Minibinder variants against an HTH LytTR-type domain-containing protein from Cytophagales

Target sequence: MKTSRKKLTKDFTESISPFTTVHVGSRLQFFPTEIVMIEADVSYSFLYLKNGQRIIVSTNIQKLEERFLPFMNMVRVHRSYMINTEFLKYVDGVNAILVNDIQCIISRRKRIDLFNAMQVIN

Starting minibinder, 84 residues: SRSRIRIVNRLVLSFARNPESAARRVRARASVPGVEENSPEGEALLLLAKEAYESGSPEVRRQLIDALSGLRDQPRFREFLEQQ

In silico complex, binder last:
Amino acid sequence: MKTSRKKLTKDFTESISPFTTVHVGSRLQFFPTEIVMIEADVSYSFLYLKNGQRIIVSTNIQKLEERFLPFMNMVRVHRSYMINTEFLKYVDGVNAILVNDIQCIISRRKRIDLFNAMQVIN
Amino acid sequence: SRSRIRIVNRLVLSFARNPESAARRVRARASVPGVEENSPEGEALLLLAKEAYESGSPEVRRQLIDALSGLRDQPRFREFLEQQ
Repeated sequence: MKTSRKKLTKDFTESISPFTTVHVGSRLQFFPTEIVMIEADVSYSFLYLKNGQRIIVSTNIQKLEERFLPFMNMVRVHRSYMINTEFLKYVDGVNAILVNDIQCIISRRKRIDLFNAMQVIN
Repeated sequence: SRSRIRIVNRLVLSFARNPESAARRVRARASVPGVEENSPEGEALLLLAKEAYESGSPEVRRQLIDALSGLRDQPRFREFLEQQ
């Protein structure tokens, strides 16, 4: 069921831009929809972008998690990884498999939560 | 598709272990127009709110109620608000 009601869809599109950019350090800012994954690198972070680029920013992952907290799709899955779930393809064992051949480890605690959820649904 | 949505919802629910952060997420999303109760985003929002309310302090509970009050024109959000 996509936006089949043209008039209503047009009104929402024209009346609001629900997304804002997030400042990620080094004078850079991105829409959450541009980011696939954030990887911790000591006091810096790597941002894996939708366009295939990887950049380094001066803000650590803990602070980035706080800045991205309002965005439902941005989820910390490991002490070293935060993902945008819009780009999640599937989970394979302990790994989240994302677009652009990106993957990361899901922490034991988060895997336990995910496993329990799948058992309830099945 | 639906399996990915279920996985996403459960990863988001892990934030209910920190109800204060969950309330901030709910408030931030609810403040932006366009939430639709039957969309994947709306379902995740409602589910997160229910879990955080159950585990949260009185302050968290008040924040959740305040944050969702603007969505009471939608039956699922109204039902949640009236049950509390």

Binder helix 1 lay across target V75, T85 and the stretch from K110 to I121. Helix 2 met target residues L69 to M74, and helix 3 also reached target M72. All structures and effects on binding were computed, with nothing measured experimentally. Each mutant was made from, and compared with, the current lead, initially the starting design.

The R29Y mutant underperformed the starting design in silico. R29, on binder helix 2, had rested against target M72, and with tyrosine no reliable pose was obtained. A rigid ring may fit there less readily than a flexible arginine.

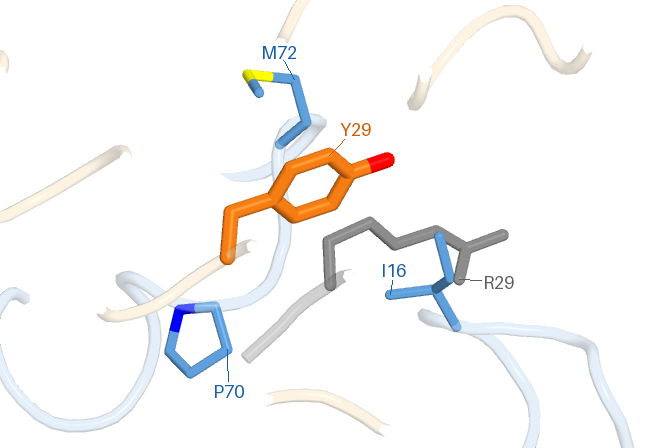
R29Y with target I16, P70 and M72; the old side chain is gray, the new one orange and target residues blue. The close-ups each come from a single predicted structure, whose polar contacts are dashed; the text follows the consensus of the predictions, so the two can differ.

Combining S14E and A28I decreased predicted affinity. S14 on helix 1 had hydrogen-bonded to target K110, and A28 on helix 2 had touched target P70. The mutant could not be placed with confidence. Either larger side chain might have crowded the interface.

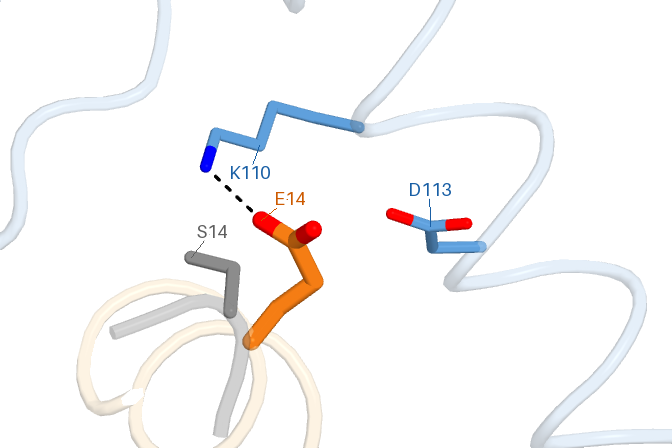
S14E beside target K110 and D113.

With F15M, predicted affinity increased greatly, and this mutant became the current lead. Both side chains packed from helix 1 against target V75, so the contacts alone did not explain the gain. Flexible methionine may follow that surface better than a phenyl ring.

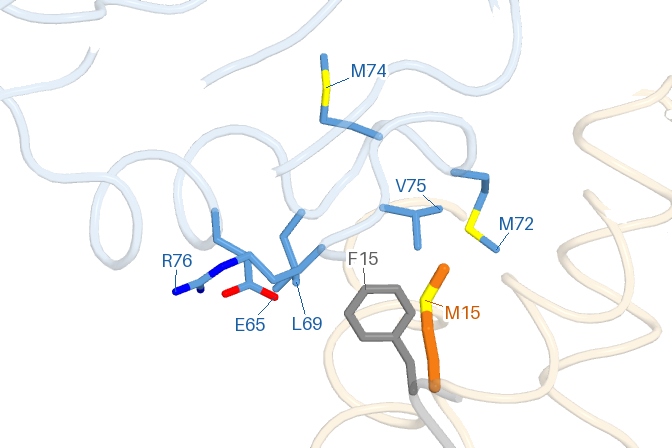
F15M among target E65, L69, M72, M74, V75 and R76.

V8R outperformed the current lead in silico and was kept. Valine on helix 1 had contacted target T85, whereas arginine only grazed target N73. The pose shifted, bringing binder R4 against target E86 and binder I7 against target A117 and M118, while binder L11, S14 and M15 lost contacts with target L114, K110 and V75, respectively. The benefit may have come from reseating the helix.

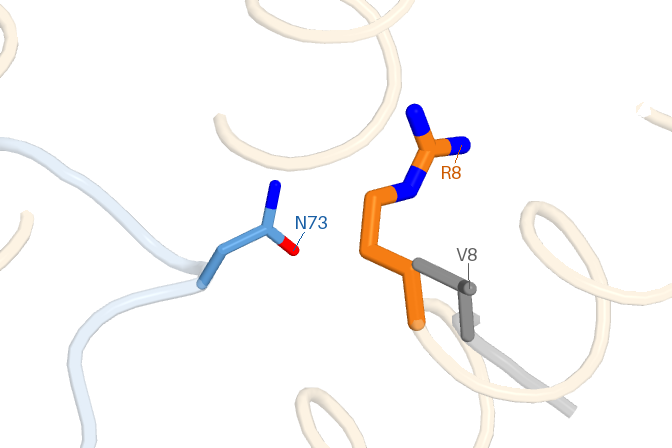
V8R near target N73, with the old binder superimposed on the new pose.

S3D and L11I, both on helix 1, together increased predicted affinity and were carried forward. Neither residue at position 3 held a steady target contact. Position 11 kept target T85 and exchanged A117 for L114, while binder I7 also left target A117. Branched isoleucine may suit this largely nonpolar patch, although its contribution was not isolated.

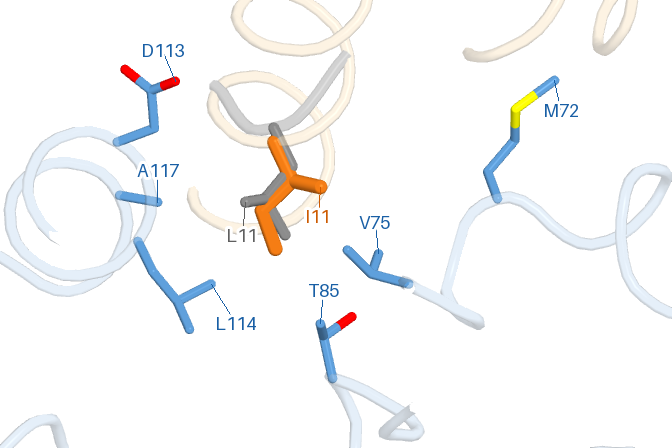
L11I with target M72, V75, T85, D113, L114 and A117.

The A28S mutant underperformed in silico. Serine retained alanine's contacts with target L69 and P70, and binder I11 gained target A117. The likely cost was placing a hydroxyl against nonpolar side chains that could not hydrogen-bond to it.

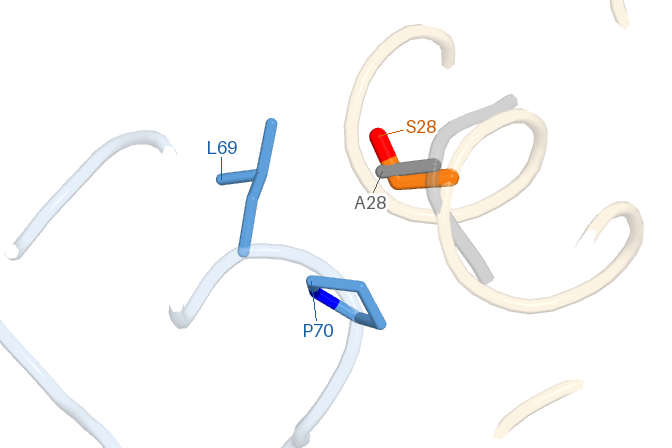
A28S beside target L69 and P70.

Pairing I7E with R17K sharply decreased predicted affinity. I7 on helix 1 had lain against target M118, and R17 in the following loop had formed a salt bridge with target D113. No dependable pose emerged. Lysine preserved the positive charge, so a carboxylate beside methionine seemed the likelier problem, but the changes were not tested separately.

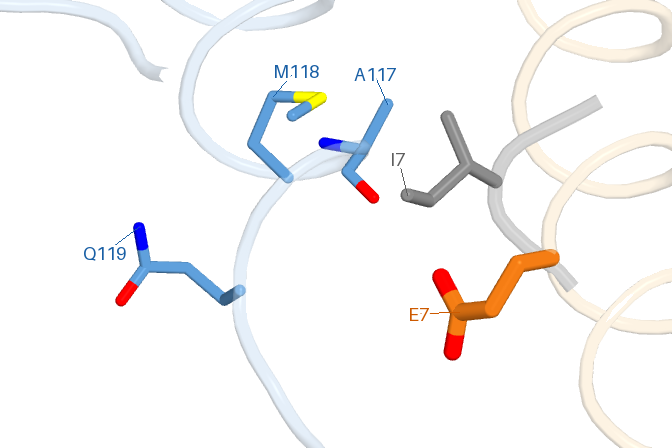
I7E near target A117, M118 and Q119, with the mutant superimposed on the earlier pose.

R25V underperformed by a wide margin in silico. From helix 2, arginine had hydrogen-bonded to the backbone of target L69, F71 and M74 and packed against L69 and M72. The short valine side chain cannot make such bonds, and it met target R111 and F115 in a different pose. This suggested that R25 anchored the binder's orientation.

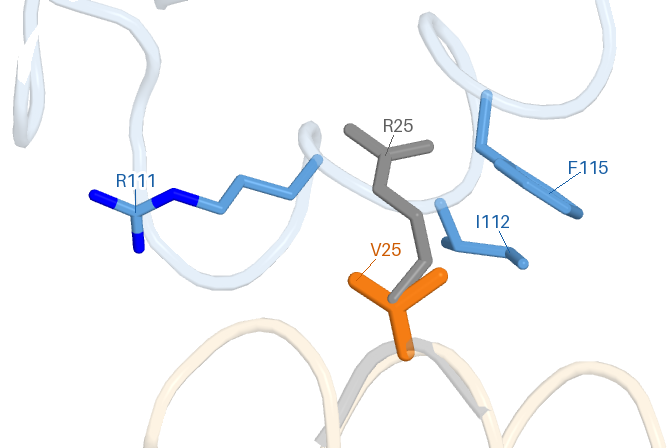
R25V with target R111, I112 and F115, the old binder overlaid on the new pose.

When R10A was combined with R29F, predicted affinity decreased steeply. Position 10 on helix 1 still touched target A117, but lost hydrogen bonds to the backbone of A117 and Q119 and contact with I121. Binder F29 kept target P70 but lost M72. Either set of losses could have contributed.

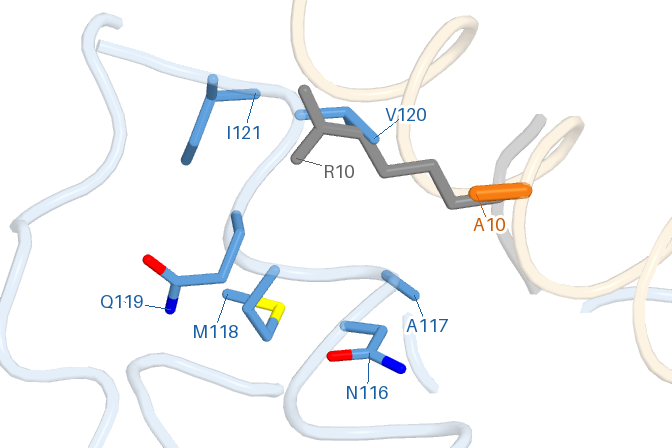
R10A alongside target N116 through I121.

The S14A and R17Q mutant outperformed in silico and became the current lead. Position 14 stayed against target D113, while position 17 traded its salt bridge with D113 for packing against target K110. In the shifted pose, binder R8 gained contact with target M72 and N73, including a hydrogen bond to N73, and binder R4 lost contacts with target T85, E86 and L88. Neutral glutamine may sit more comfortably near the target's positive R109 and K110, though neither change could be credited alone.

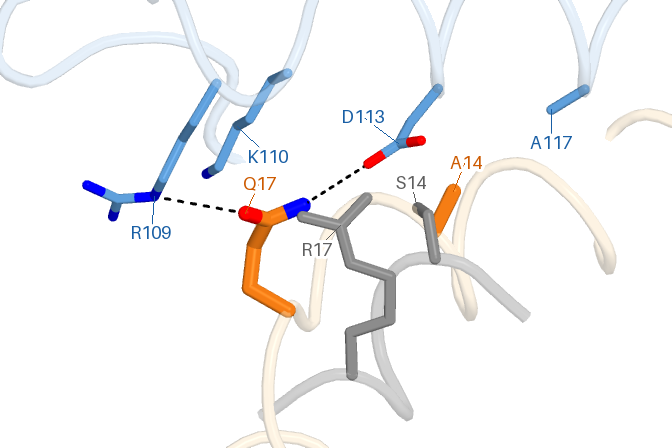
S14A and R17Q with target R109, K110, D113 and A117, the old binder overlaid on the new pose.

L45F caused a large decrease in predicted affinity. Leucine on helix 3 had only brushed target M72, whereas phenylalanine packed against it. The pose moved, and although binder R4 and R10 gained contacts, R8 lost packing with target N73 and I11 with target V75 and M118. The ring may have levered helix 1 out of position.

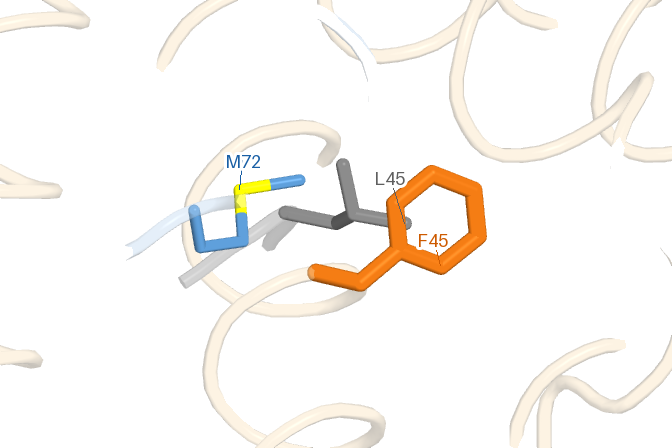
L45F beside target M72.

Together, the loop changes Q17Y and P33F strongly underperformed in silico. Q17 had contacted target K110, and P33 had just reached target P18. The mutant's placement was uncertain. Aromatic bulk at either site, or loss of proline's backbone constraint, could have been responsible.

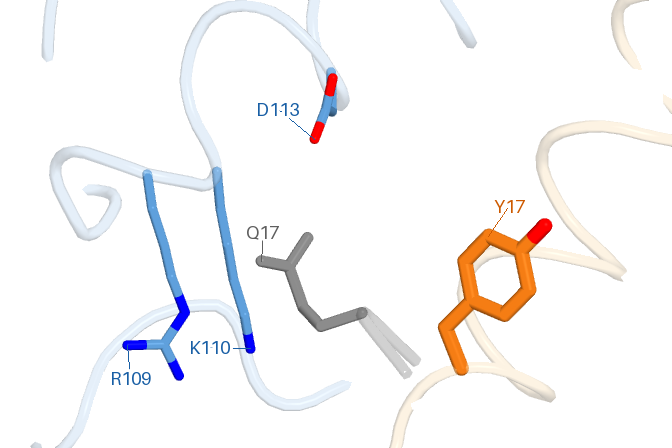
Q17Y near target R109, K110 and D113, with the mutant overlaid on the earlier pose.

V32Y left predicted affinity essentially unchanged and was not kept. Valine in this binder loop had touched target P18, F19 and P70, and tyrosine retained F19 and P70. The site apparently accommodated a ring without benefiting from it.

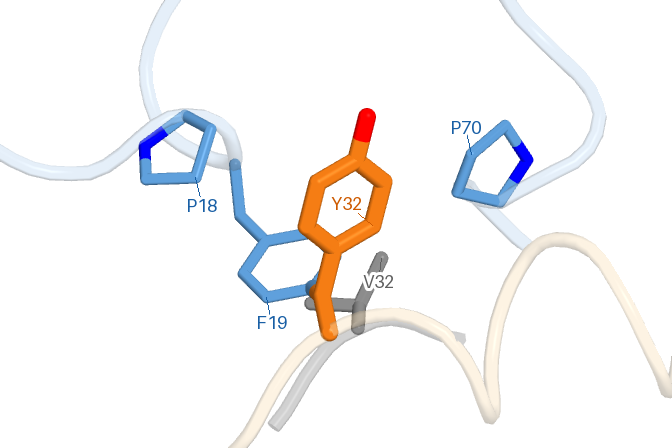
V32Y with target P18, F19 and P70.

With V12M and V32M, predicted affinity decreased. Position 12 on helix 1 remained against target M72, while binder M32 kept target P70 and exchanged P18 and F19 for F71. The cost may have lain in that exchange or in the longer side chain at position 12.

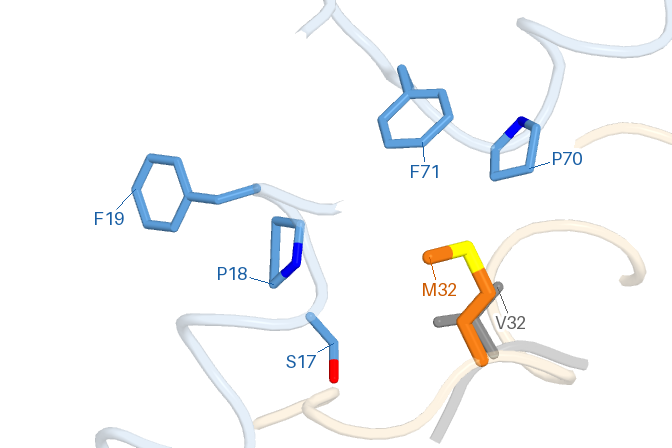
V32M among target S17, P18, F19, P70 and F71.

The I11Y and M15Q mutant underperformed severely in silico. Position 11 lost target M118, and position 15, which by now reached target V75, K110, D113 and L114, kept only V75. Binder R8, R10 and Q17 also lost contacts, although L48 gained target M72. Polar groups probably suited this hydrophobic part of the interface poorly.

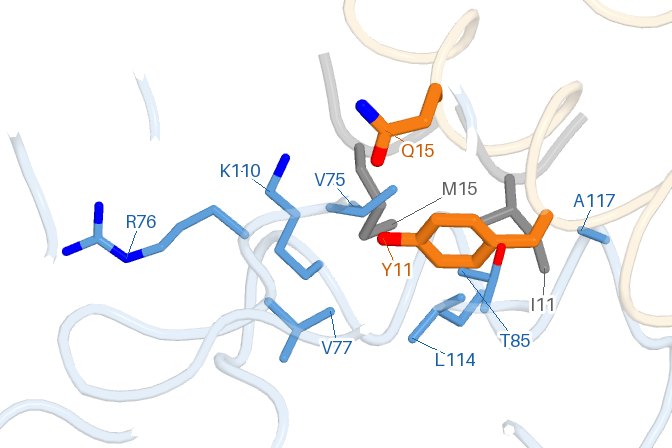
I11Y and M15Q with target V75, R76, V77, T85, K110, L114 and A117.

D3H combined with V32L greatly decreased predicted affinity. Binder D3 had scarcely reached target V120, while V32 had sat against target P18, F19 and P70. The mutant gave no trustworthy pose. Since position 32 had tolerated tyrosine, size alone was an unlikely explanation, and the cause remained unclear.

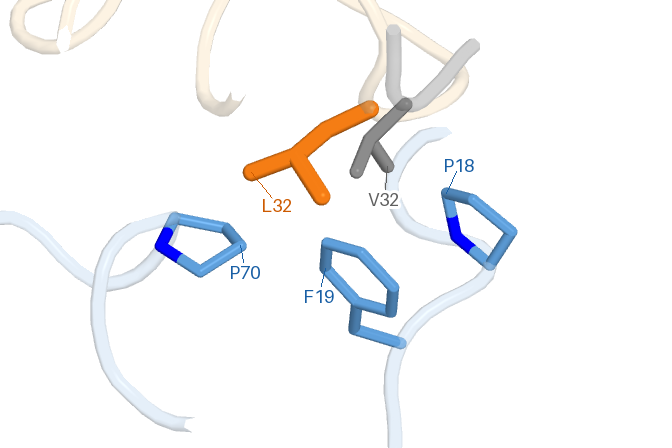
V32L near target P18, F19 and P70, with the mutant superimposed on the earlier pose.

I11W markedly underperformed the current lead in silico. Tryptophan kept target V75, T85 and L114 but lost M118. As the pose shifted, binder R8 lost target N73, and R10 lost its hydrogen bond to the backbone of target A117. The indole was probably too large for the space isoleucine had filled.

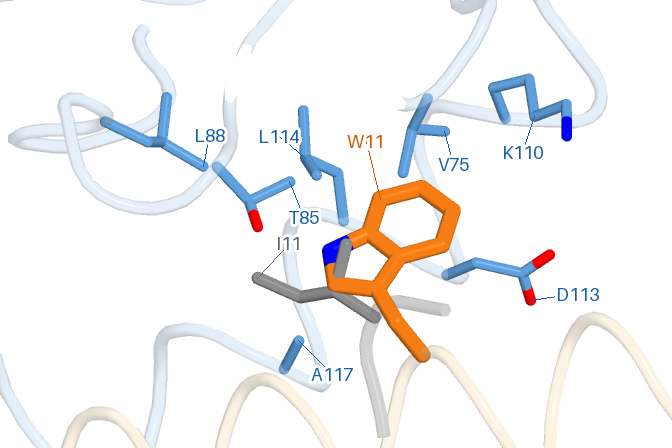
I11W among target V75, T85, L88, K110, D113, L114 and A117.

After the G34V change, predicted affinity decreased sharply. Neither residue at this binder loop position made a steady target contact, so the contacts offered no explanation. Glycine may allow a backbone conformation that valine cannot readily adopt.

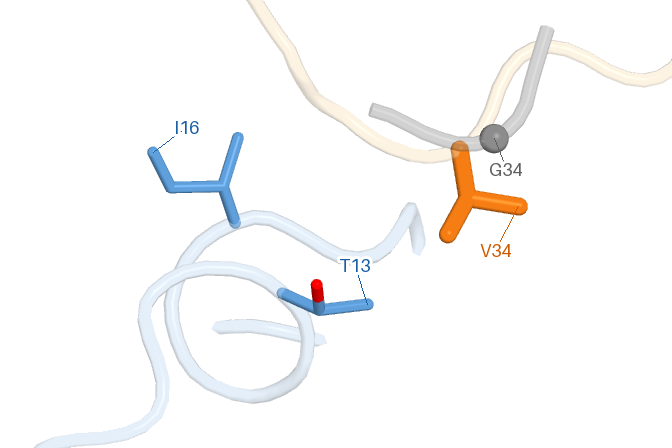
G34V with target T13 and I16.

The best design overall carried S3D, V8R, L11I, S14A, F15M and R17Q. It far outperformed the starting design in silico, and its interface was predicted with confidence.

Final sequence: SRDRIRIRNRIVLAMAQNPESAARRVRARASVPGVEENSPEGEALLLLAKEAYESGSPEVRRQLIDALSGLRDQPRFREFLEQQ

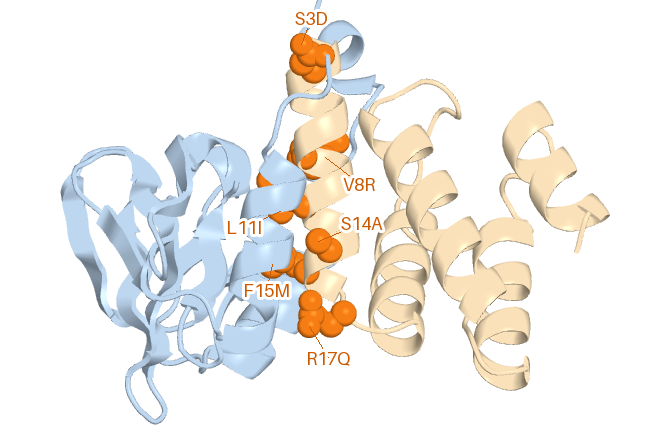
The whole final complex, with the target pale blue, the binder pale orange and side chains that differ from the start as orange spheres.

For this target, the predictions favored a non-aromatic, hydrophobic face on binder helix 1, with I11 and M15 over target V75 and L114, I7 on target M118 and V12 on target M72. Binder arginines supplied hydrogen bonds around it: R25 to the target backbone at L69, F71 and M74, R10 to the backbone at A117 and Q119, and R8 to target N73. Small A28 and flexible R29 suited the surface around target P70, while binder position 32 accepted valine or tyrosine. Small A14 and neutral Q17 were favored as a pair.

The predictions argued against aromatic residues at binder positions 11, 15, 29 and 45, a hydroxyl at 28, and valine in place of R25 or G34. Charge at 7, a polar side chain at 15 and shortening of R10 also appeared unfavorable, although each was examined only alongside another change.